The binder in this study covered a mixed surface on a DUF721 domain-containing protein from the Bacteria candidate phyla. At one end lay the target's N-terminal stretch, rich in leucine. Beside it ran a helix carrying alanine and glutamine, and beyond that came strands with several charged side chains.

The target sequence: MSLQKLSNLLPENITELRTNAQIEGAQVCQLWNDYAKQFFLKTISEGHEAINFRDGVLTILISEAAFADEINNQKHKIMASVNHALGKNMVVSVRFRS

The starting design, a 74-residue minibinder: DFDDDDFFDEEERNPRLILRLIRVLAAVEKGDPDKAFRLFDAAYKEAGISPDSSSYKDSRKNLKRQVEEEAAAQ

Structure prediction before any mutation:
Amino acid sequence: MSLQKLSNLLPENITELRTNAQIEGAQVCQLWNDYAKQFFLKTISEGHEAINFRDGVLTILISEAAFADEINNQKHKIMASVNHALGKNMVVSVRFRS
Amino acid sequence: DFDDDDFFDEEERNPRLILRLIRVLAAVEKGDPDKAFRLFDAAYKEAGISPDSSSYKDSRKNLKRQVEEEAAAQ
Repeated sequence: MSLQKLSNLLPENITELRTNAQIEGAQVCQLWNDYAKQFFLKTISEGHEAINFRDGVLTILISEAAFADEINNQKHKIMASVNHALGKNMVVSVRFRS
Repeated sequence: DFDDDDFFDEEERNPRLILRLIRVLAAVEKGDPDKAFRLFDAAYKEAGISPDSSSYKDSRKNLKRQVEEEAAAQ
């Protein structure tokens, strides 16, 4: 996937911010969202989303507080899959937000 | 939940829009332009950017160009 192609789809204001960290963070979130589908049934897969990554911390938005326990039980496996795909241990921790 | 509306400010809205647009590009690469445009429109709506804005129109024109380029390359 080309960063130029992605940049061309962003609003002009966001494009001018041009932080590689924000783009890289979105790619980390996308990997979580893709790999998490392998660990959960549809209810939990659709009931949560990685929405931000910064300073080693992945933020997971959940639709119900009860989903946090289920995701916590699998989080280290999903983190390992994401970090393996990235080739380094970028994701250090996960936090939840409703 | 002690995270408030400030947590959904530009710091989070921008990464979410980028996240959505990665999926748009995946749809373009798979040769599914209808899905790409649907996902693009949904992403910009989620971000609160009006279809009448120049940002929306210009970015959508760029998506159309990328869809056309991908079709020509296949």

Every structure and every effect on binding described here was computed, and none was measured.

The binder's first helix supplied much of the starting interface. Its L17, I18, L21, I22 and L25 lay against the target's N-terminal stretch and neighbouring helix, while its R16 and R20 paired with target E49. The binder's second and third helices added contacts between target K5 and P11. A script chose the edits, and each step was built on and compared with the best design so far, called the parent.

## Step 1: position 23

For this binder, changing R to Q at position 23 was predicted to help binding. The arginine, in the first helix, had rested against target Q30 with its positive charge close to target K37. Glutamine kept the packing and added a hydrogen bond to Q30. Trading a likely repulsion for a neutral polar partner plausibly explained the gain, and Q23 was carried forward.

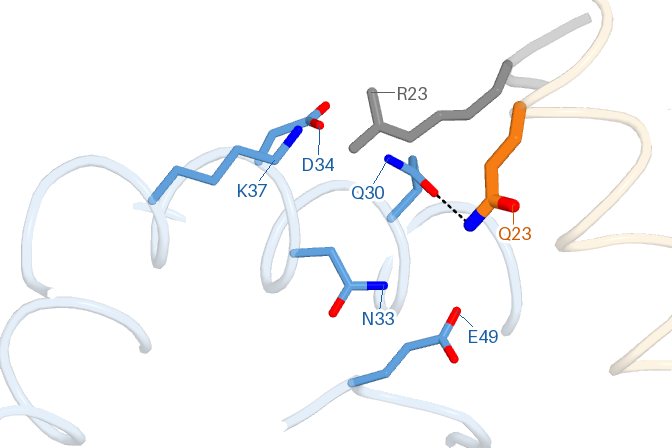
R to Q at position 23 near target Q30, N33, D34 and K37, with the old side chain in gray, the new one in orange and target residues in blue. In every panel, a dashed line is a polar contact in that particular model; the text counts only contacts that most of the models share.

## Step 2: position 19

Predicted affinity after changing L to T at position 19 turned out far lower. This first-helix leucine had packed against target A26, C29 and Q30, and the variant could not be placed on the target with confidence. Threonine is shorter, more polar and less comfortable in a helix, so it may have removed support that this parent needed. The leucine stayed.

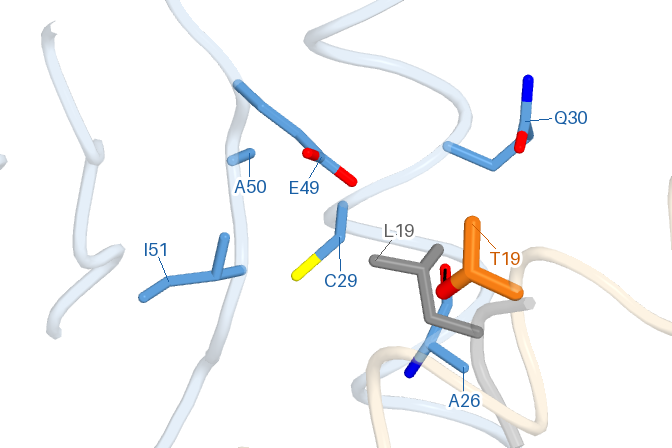
L to T at position 19, with target A26, C29, Q30 and I51.

## Step 3: position 26

The short version for A to Q at position 26: likely much better binding. The alanine, toward the end of the first helix, had made no lasting contact. Glutamine reached across to pack on target Q30 and hydrogen-bond with both Q30 and D34, while binder Q23 gained a hydrogen bond to target E49. A long side chain able to donate and accept hydrogen bonds seemed well suited to this polar patch. Q26 joined Q23 in the parent.

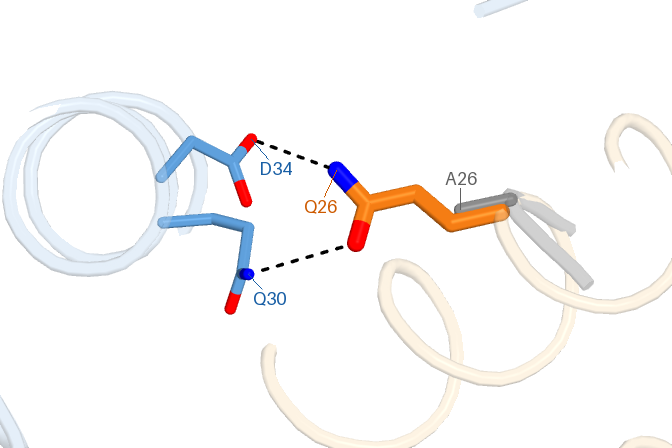
A to Q at position 26, with target Q30 and D34.

## Step 4: position 20

Changing R to Q at position 20 was predicted to hinder binding severely. The first-helix arginine had formed a salt bridge with target E49, and without it no reliable binding arrangement emerged. Glutamine can hydrogen-bond, but it is shorter and uncharged. The swap that suited position 23, near a lysine, apparently did not suit a position facing a glutamate, so R20 remained.

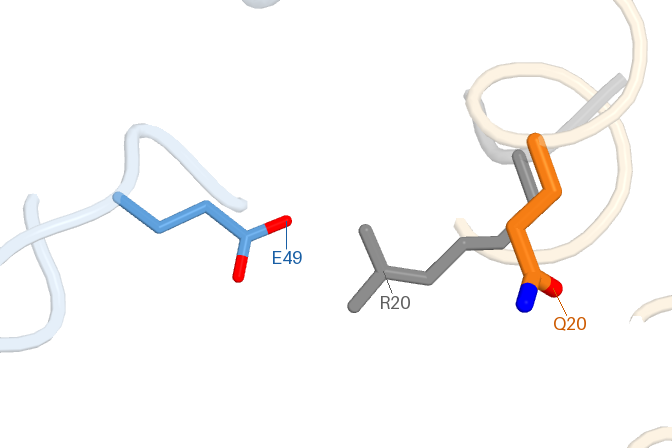
R to Q at position 20, with target E49.

## Step 5: position 19 again

Computed affinity following L to T at position 19, now tried with Q26 present, came out far lower. In this parent the leucine touched target I51 as well as A26, C29 and Q30. The threonine variant again lacked a dependable placement, suggesting that the added polar contacts could not make up for the leucine's packing. The edit was dropped.

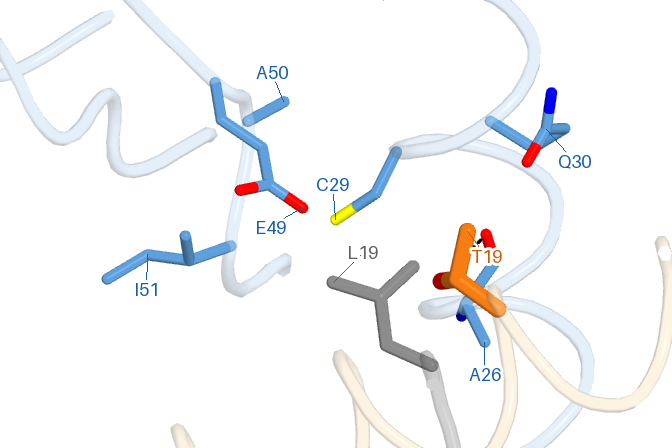
L to T at position 19, with target A26, C29, Q30 and I51.

## Step 6: position 63

The short version for L to K at position 63: likely much worse binding. The leucine sat in the third helix and packed on target L9, which binder L21 and L25 also contacted. With lysine, the model could not settle on a complex. A charge probably fitted badly in this hydrophobic cluster, and the parent was unchanged.

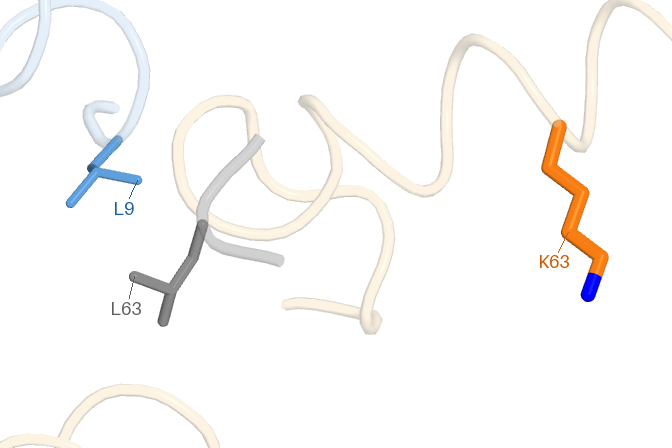
L to K at position 63, overlaid on the parent's pose beside target L9.

## Step 7: position 63 again

For this binder, L to E at position 63 was expected to weaken binding greatly. Glutamate, like lysine, replaced the leucine's contact with target L9 and left no trustworthy pose. Since opposite charges fared alike, the likely problem was the loss of a nonpolar side chain in a sheltered spot. L63 was retained.

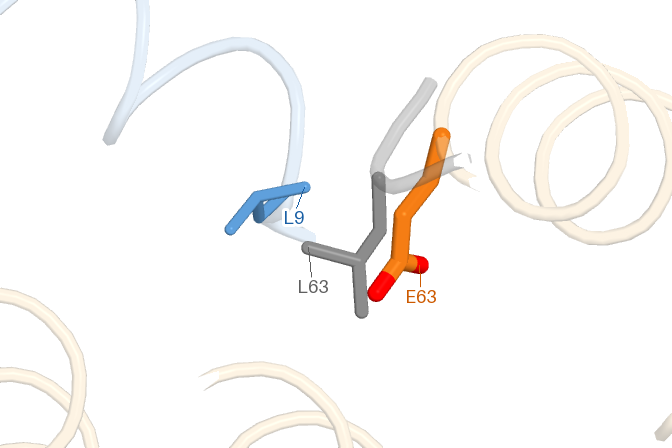
L to E at position 63, overlaid on the parent's pose beside target L9.

## Step 8: positions 19, 21, 63 and 70

This step combined L to I at position 19, L to T at position 21, L to R at position 63 and E to Y at position 70. Predicted affinity turned out far lower.

In the parent, L19 had packed on the target's helix and I51, L21 on target L9 and L10, and L63 on target L9. Binder E70, in the third helix, only grazed target K5. The variant's placement was too uncertain to read new contacts from. Another charge at position 63 was a reasonable suspect, but no single edit could be blamed, and none was kept.

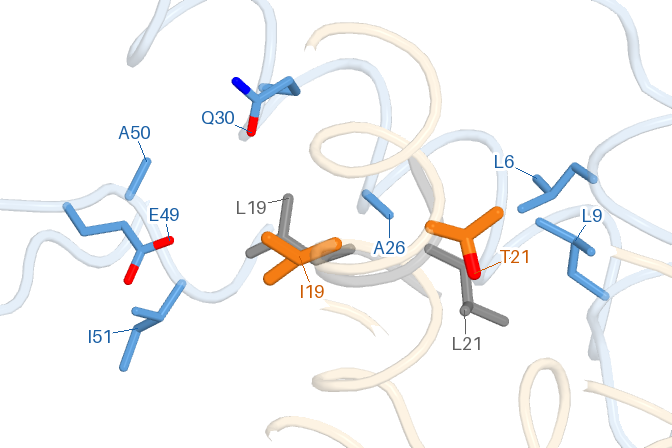
L to I at position 19 and L to T at position 21, overlaid on the parent's pose with target L6, L9, A26, Q30 and I51.

## Step 9: positions 17, 25, 40 and 63

The short version for L to Y at position 17, L to I at position 25, F to L at position 40 and L to A at position 63, made together: likely much worse binding.

Binder Y17 still packed on target P11, and binder I25 kept the leucine's contacts with target M1, K5, L6 and L9. However, L40 lost the phenylalanine's faint touch on target L9, and A63 hardly reached that residue.

The binder also shifted. Its R16 gained a salt bridge to target E49, but its P15 left target Q22, and the hydrogen bonds from Q23 to target E49 and from Q26 to target Q30 disappeared. Thinner packing around L9 may have contributed, though the edits could not be separated. All were discarded.

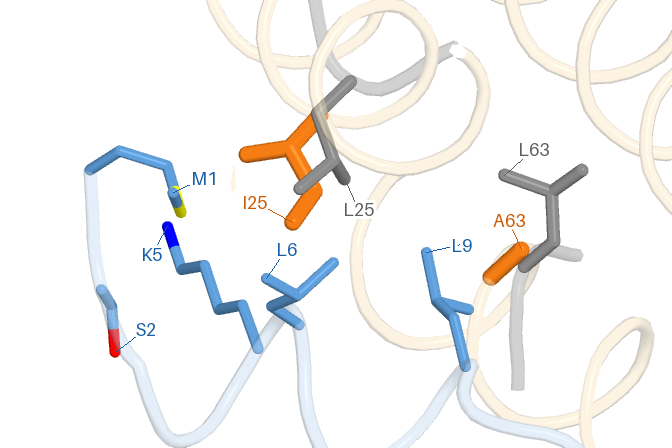
L to I at position 25 and L to A at position 63, with target M1, K5, L6 and L9.

## Step 10: position 17

Changing L to A at position 17 was predicted to hinder binding badly. This first-helix leucine had rested on target P11, and the alanine variant produced no convincing complex. A lone methyl group was probably too small to cover the proline ring, so the parent kept its leucine.

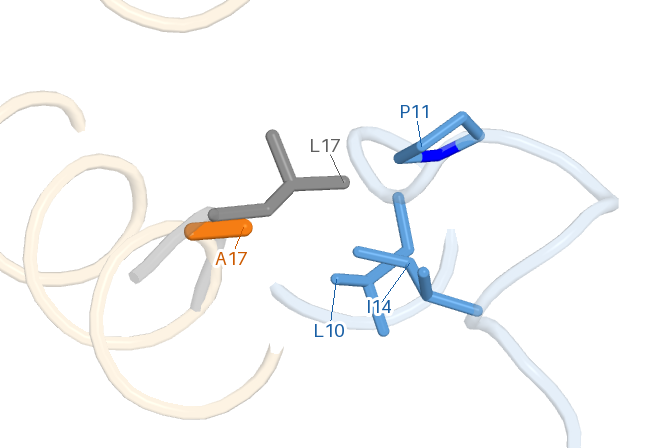
L to A at position 17, with target L10, P11 and I14.

## Step 11: position 16

Modelled affinity following R to F at position 16 turned out lower. In this parent the arginine, early in the first helix, only brushed target I51, whereas phenylalanine packed against it. The contacts alone did not explain the loss. One possibility was that a positive charge near target E49 was useful even without a steady salt bridge. R16 stayed.

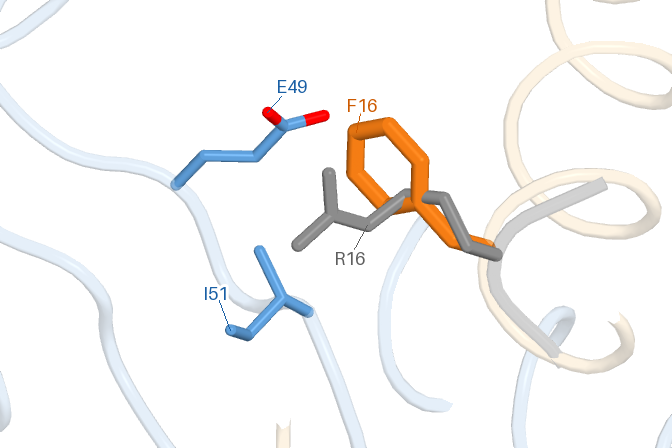
R to F at position 16, with target E49 and I51.

## Step 12: positions 8, 10, 21 and 25

The edits here were F to Y at position 8, E to R at position 10, L to F at position 21 and L to P at position 25. The short version: likely much worse binding.

Binder F8, in the opening loop, had no regular partner, while binder E10 had formed a salt bridge with target R18. Binder L21 and L25 had covered the target's N-terminal leucines. The variant could not be docked reliably. Arginine facing arginine, a bulkier ring at position 21 and a helix-breaking proline were all plausible causes, and the set was dropped.

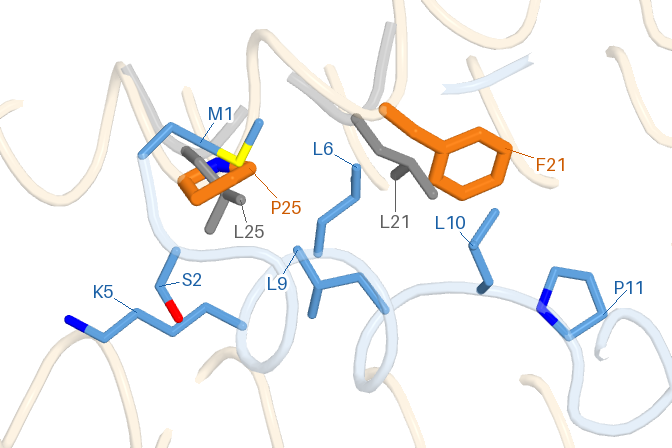
L to P at position 25 and L to F at position 21, overlaid on the parent's pose with target M1, K5, L6, L9 and L10.

## Step 13: position 40

For this binder, F to R at position 40 was predicted to hinder binding. The second-helix phenylalanine had only just reached target L9. Arginine made no stable contact, and elsewhere binder P15 lost its packing on target Q22. So faint an original contact hardly explained the drop, but the ring may have helped hold the binder's own helices in place. F40 was kept.

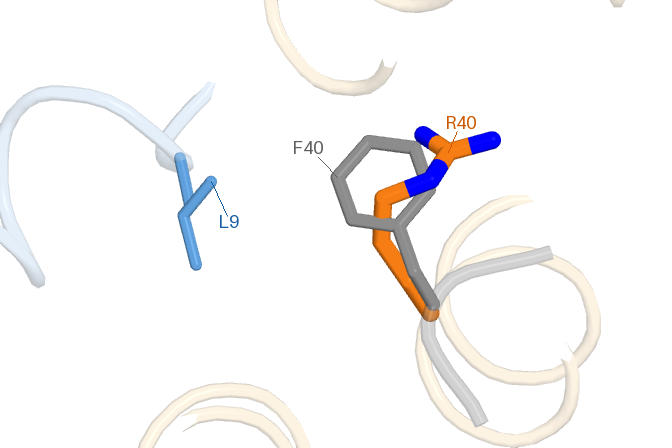
F to R at position 40, with target L9.

## Step 14: position 20 again

Computed affinity after R to Y at position 20 came out far lower. Tyrosine could not reproduce the arginine's salt bridge with target E49, and the binder's position became uncertain. Taken with the glutamine result, this suggested that the site needed a positive charge, which neither polarity nor bulk replaced. The parent stood.

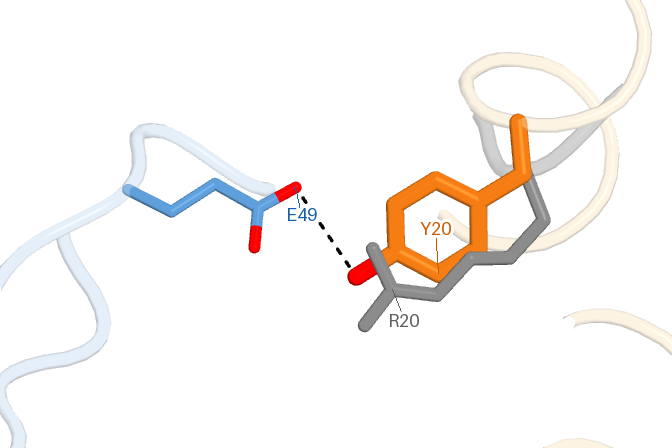
R to Y at position 20, with target E49.

## Step 15: position 15

The short version for P to Q at position 15: likely much better binding. The proline, near the start of the first helix, had packed only on target Q22. Glutamine kept that contact, extended to target G25 and A26, and hydrogen-bonded to the backbone of target F53.

Nearby, binder F8 came to pack on target R54 and binder E12 on target N52, while binder R16 hydrogen-bonded to the backbone of target I51. Exposed backbone along a strand makes a good partner for an amide side chain, and this link may have drawn the binder's front end closer. Q15 was carried forward.

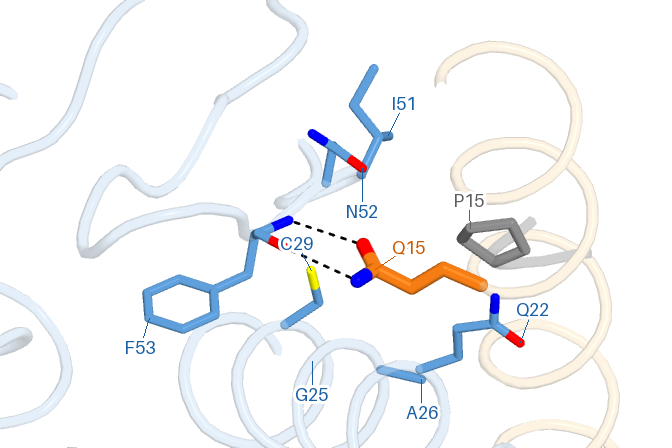
P to Q at position 15, with target Q22, G25, A26, N52 and F53.

## Step 16: positions 1, 17, 19 and 59

Together, D to S at position 1, L to F at position 17, L to T at position 19 and S to A at position 59 were predicted to help binding.

Position 1 made no steady contact either way. Binder F17 kept the leucine's packing on target L10 and P11 and also reached target L17. Binder T19 rested on target A26, where the leucine had touched C29 and Q30. In the third helix, A59 still packed on target L9 but gave up the serine's hydrogen bonds to the backbone of L9 and L10.

Binder F8 moved from target R54 to I51 and L61, and binder E11 gained packing on target N52. Binder N14 lost contact with target I14, and binder R16 lost its backbone hydrogen bond.

No edit could be credited alone. T19 had fared very poorly by itself in earlier parents, so its acceptance here may have depended on Q15 or on the accompanying edits. The whole set was kept.

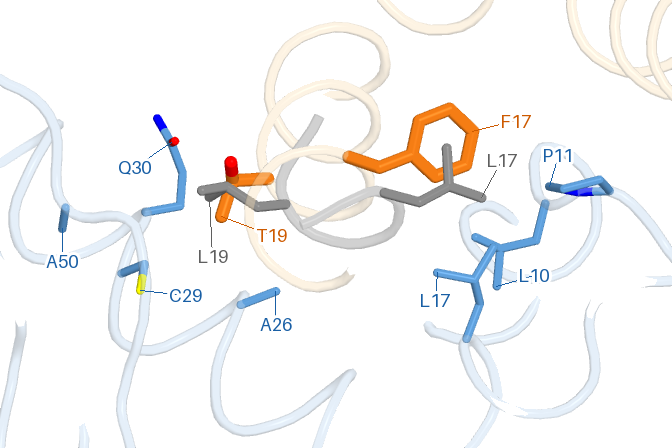
L to T at position 19 and L to F at position 17, with target L10, P11, L17, A26, C29 and Q30.

## What this target wants

The best design came from step 16 and carried S1, Q15, F17, T19, Q23, Q26 and A59. It was predicted to bind far better than the starting design, with a confidently modelled interface.

The final sequence: SFDDDDFFDEEERNQRFITRLIQVLQAVEKGDPDKAFRLFDAAYKEAGISPDSSSYKDARKNLKRQVEEEAAAQ

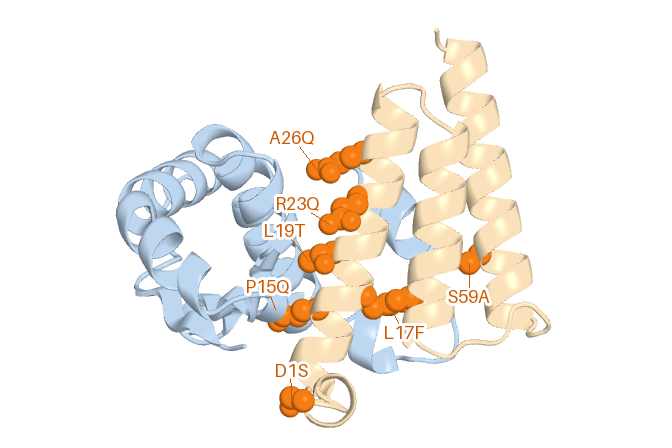
The final complex, with the target in pale blue, the binder in pale orange and side chains that differ from the start as orange spheres.

The predictions favored nonpolar cover for the target's N-terminal stretch. Binder L21, L25 and L63 gathered around target L9, and position 17 suited a large hydrophobic side chain over target P11. Binder I18 and I22 bridged this region and the target's helix, although neither was varied.

Around that core, the predictions favored specific polar partners: glutamine at position 15 for the backbone of target F53, glutamine at positions 23 and 26 for target Q30 and D34, and arginine at positions 16 and 20 near target E49.

They argued against a charge at position 63 or 40, alanine at position 17, a neutral residue at position 20 and a positive charge at position 23, close to target K37. Position 19 depended on context, with threonine tolerated only after other edits, so a substitution that scores poorly in one design can be worth revisiting once its neighbours have changed.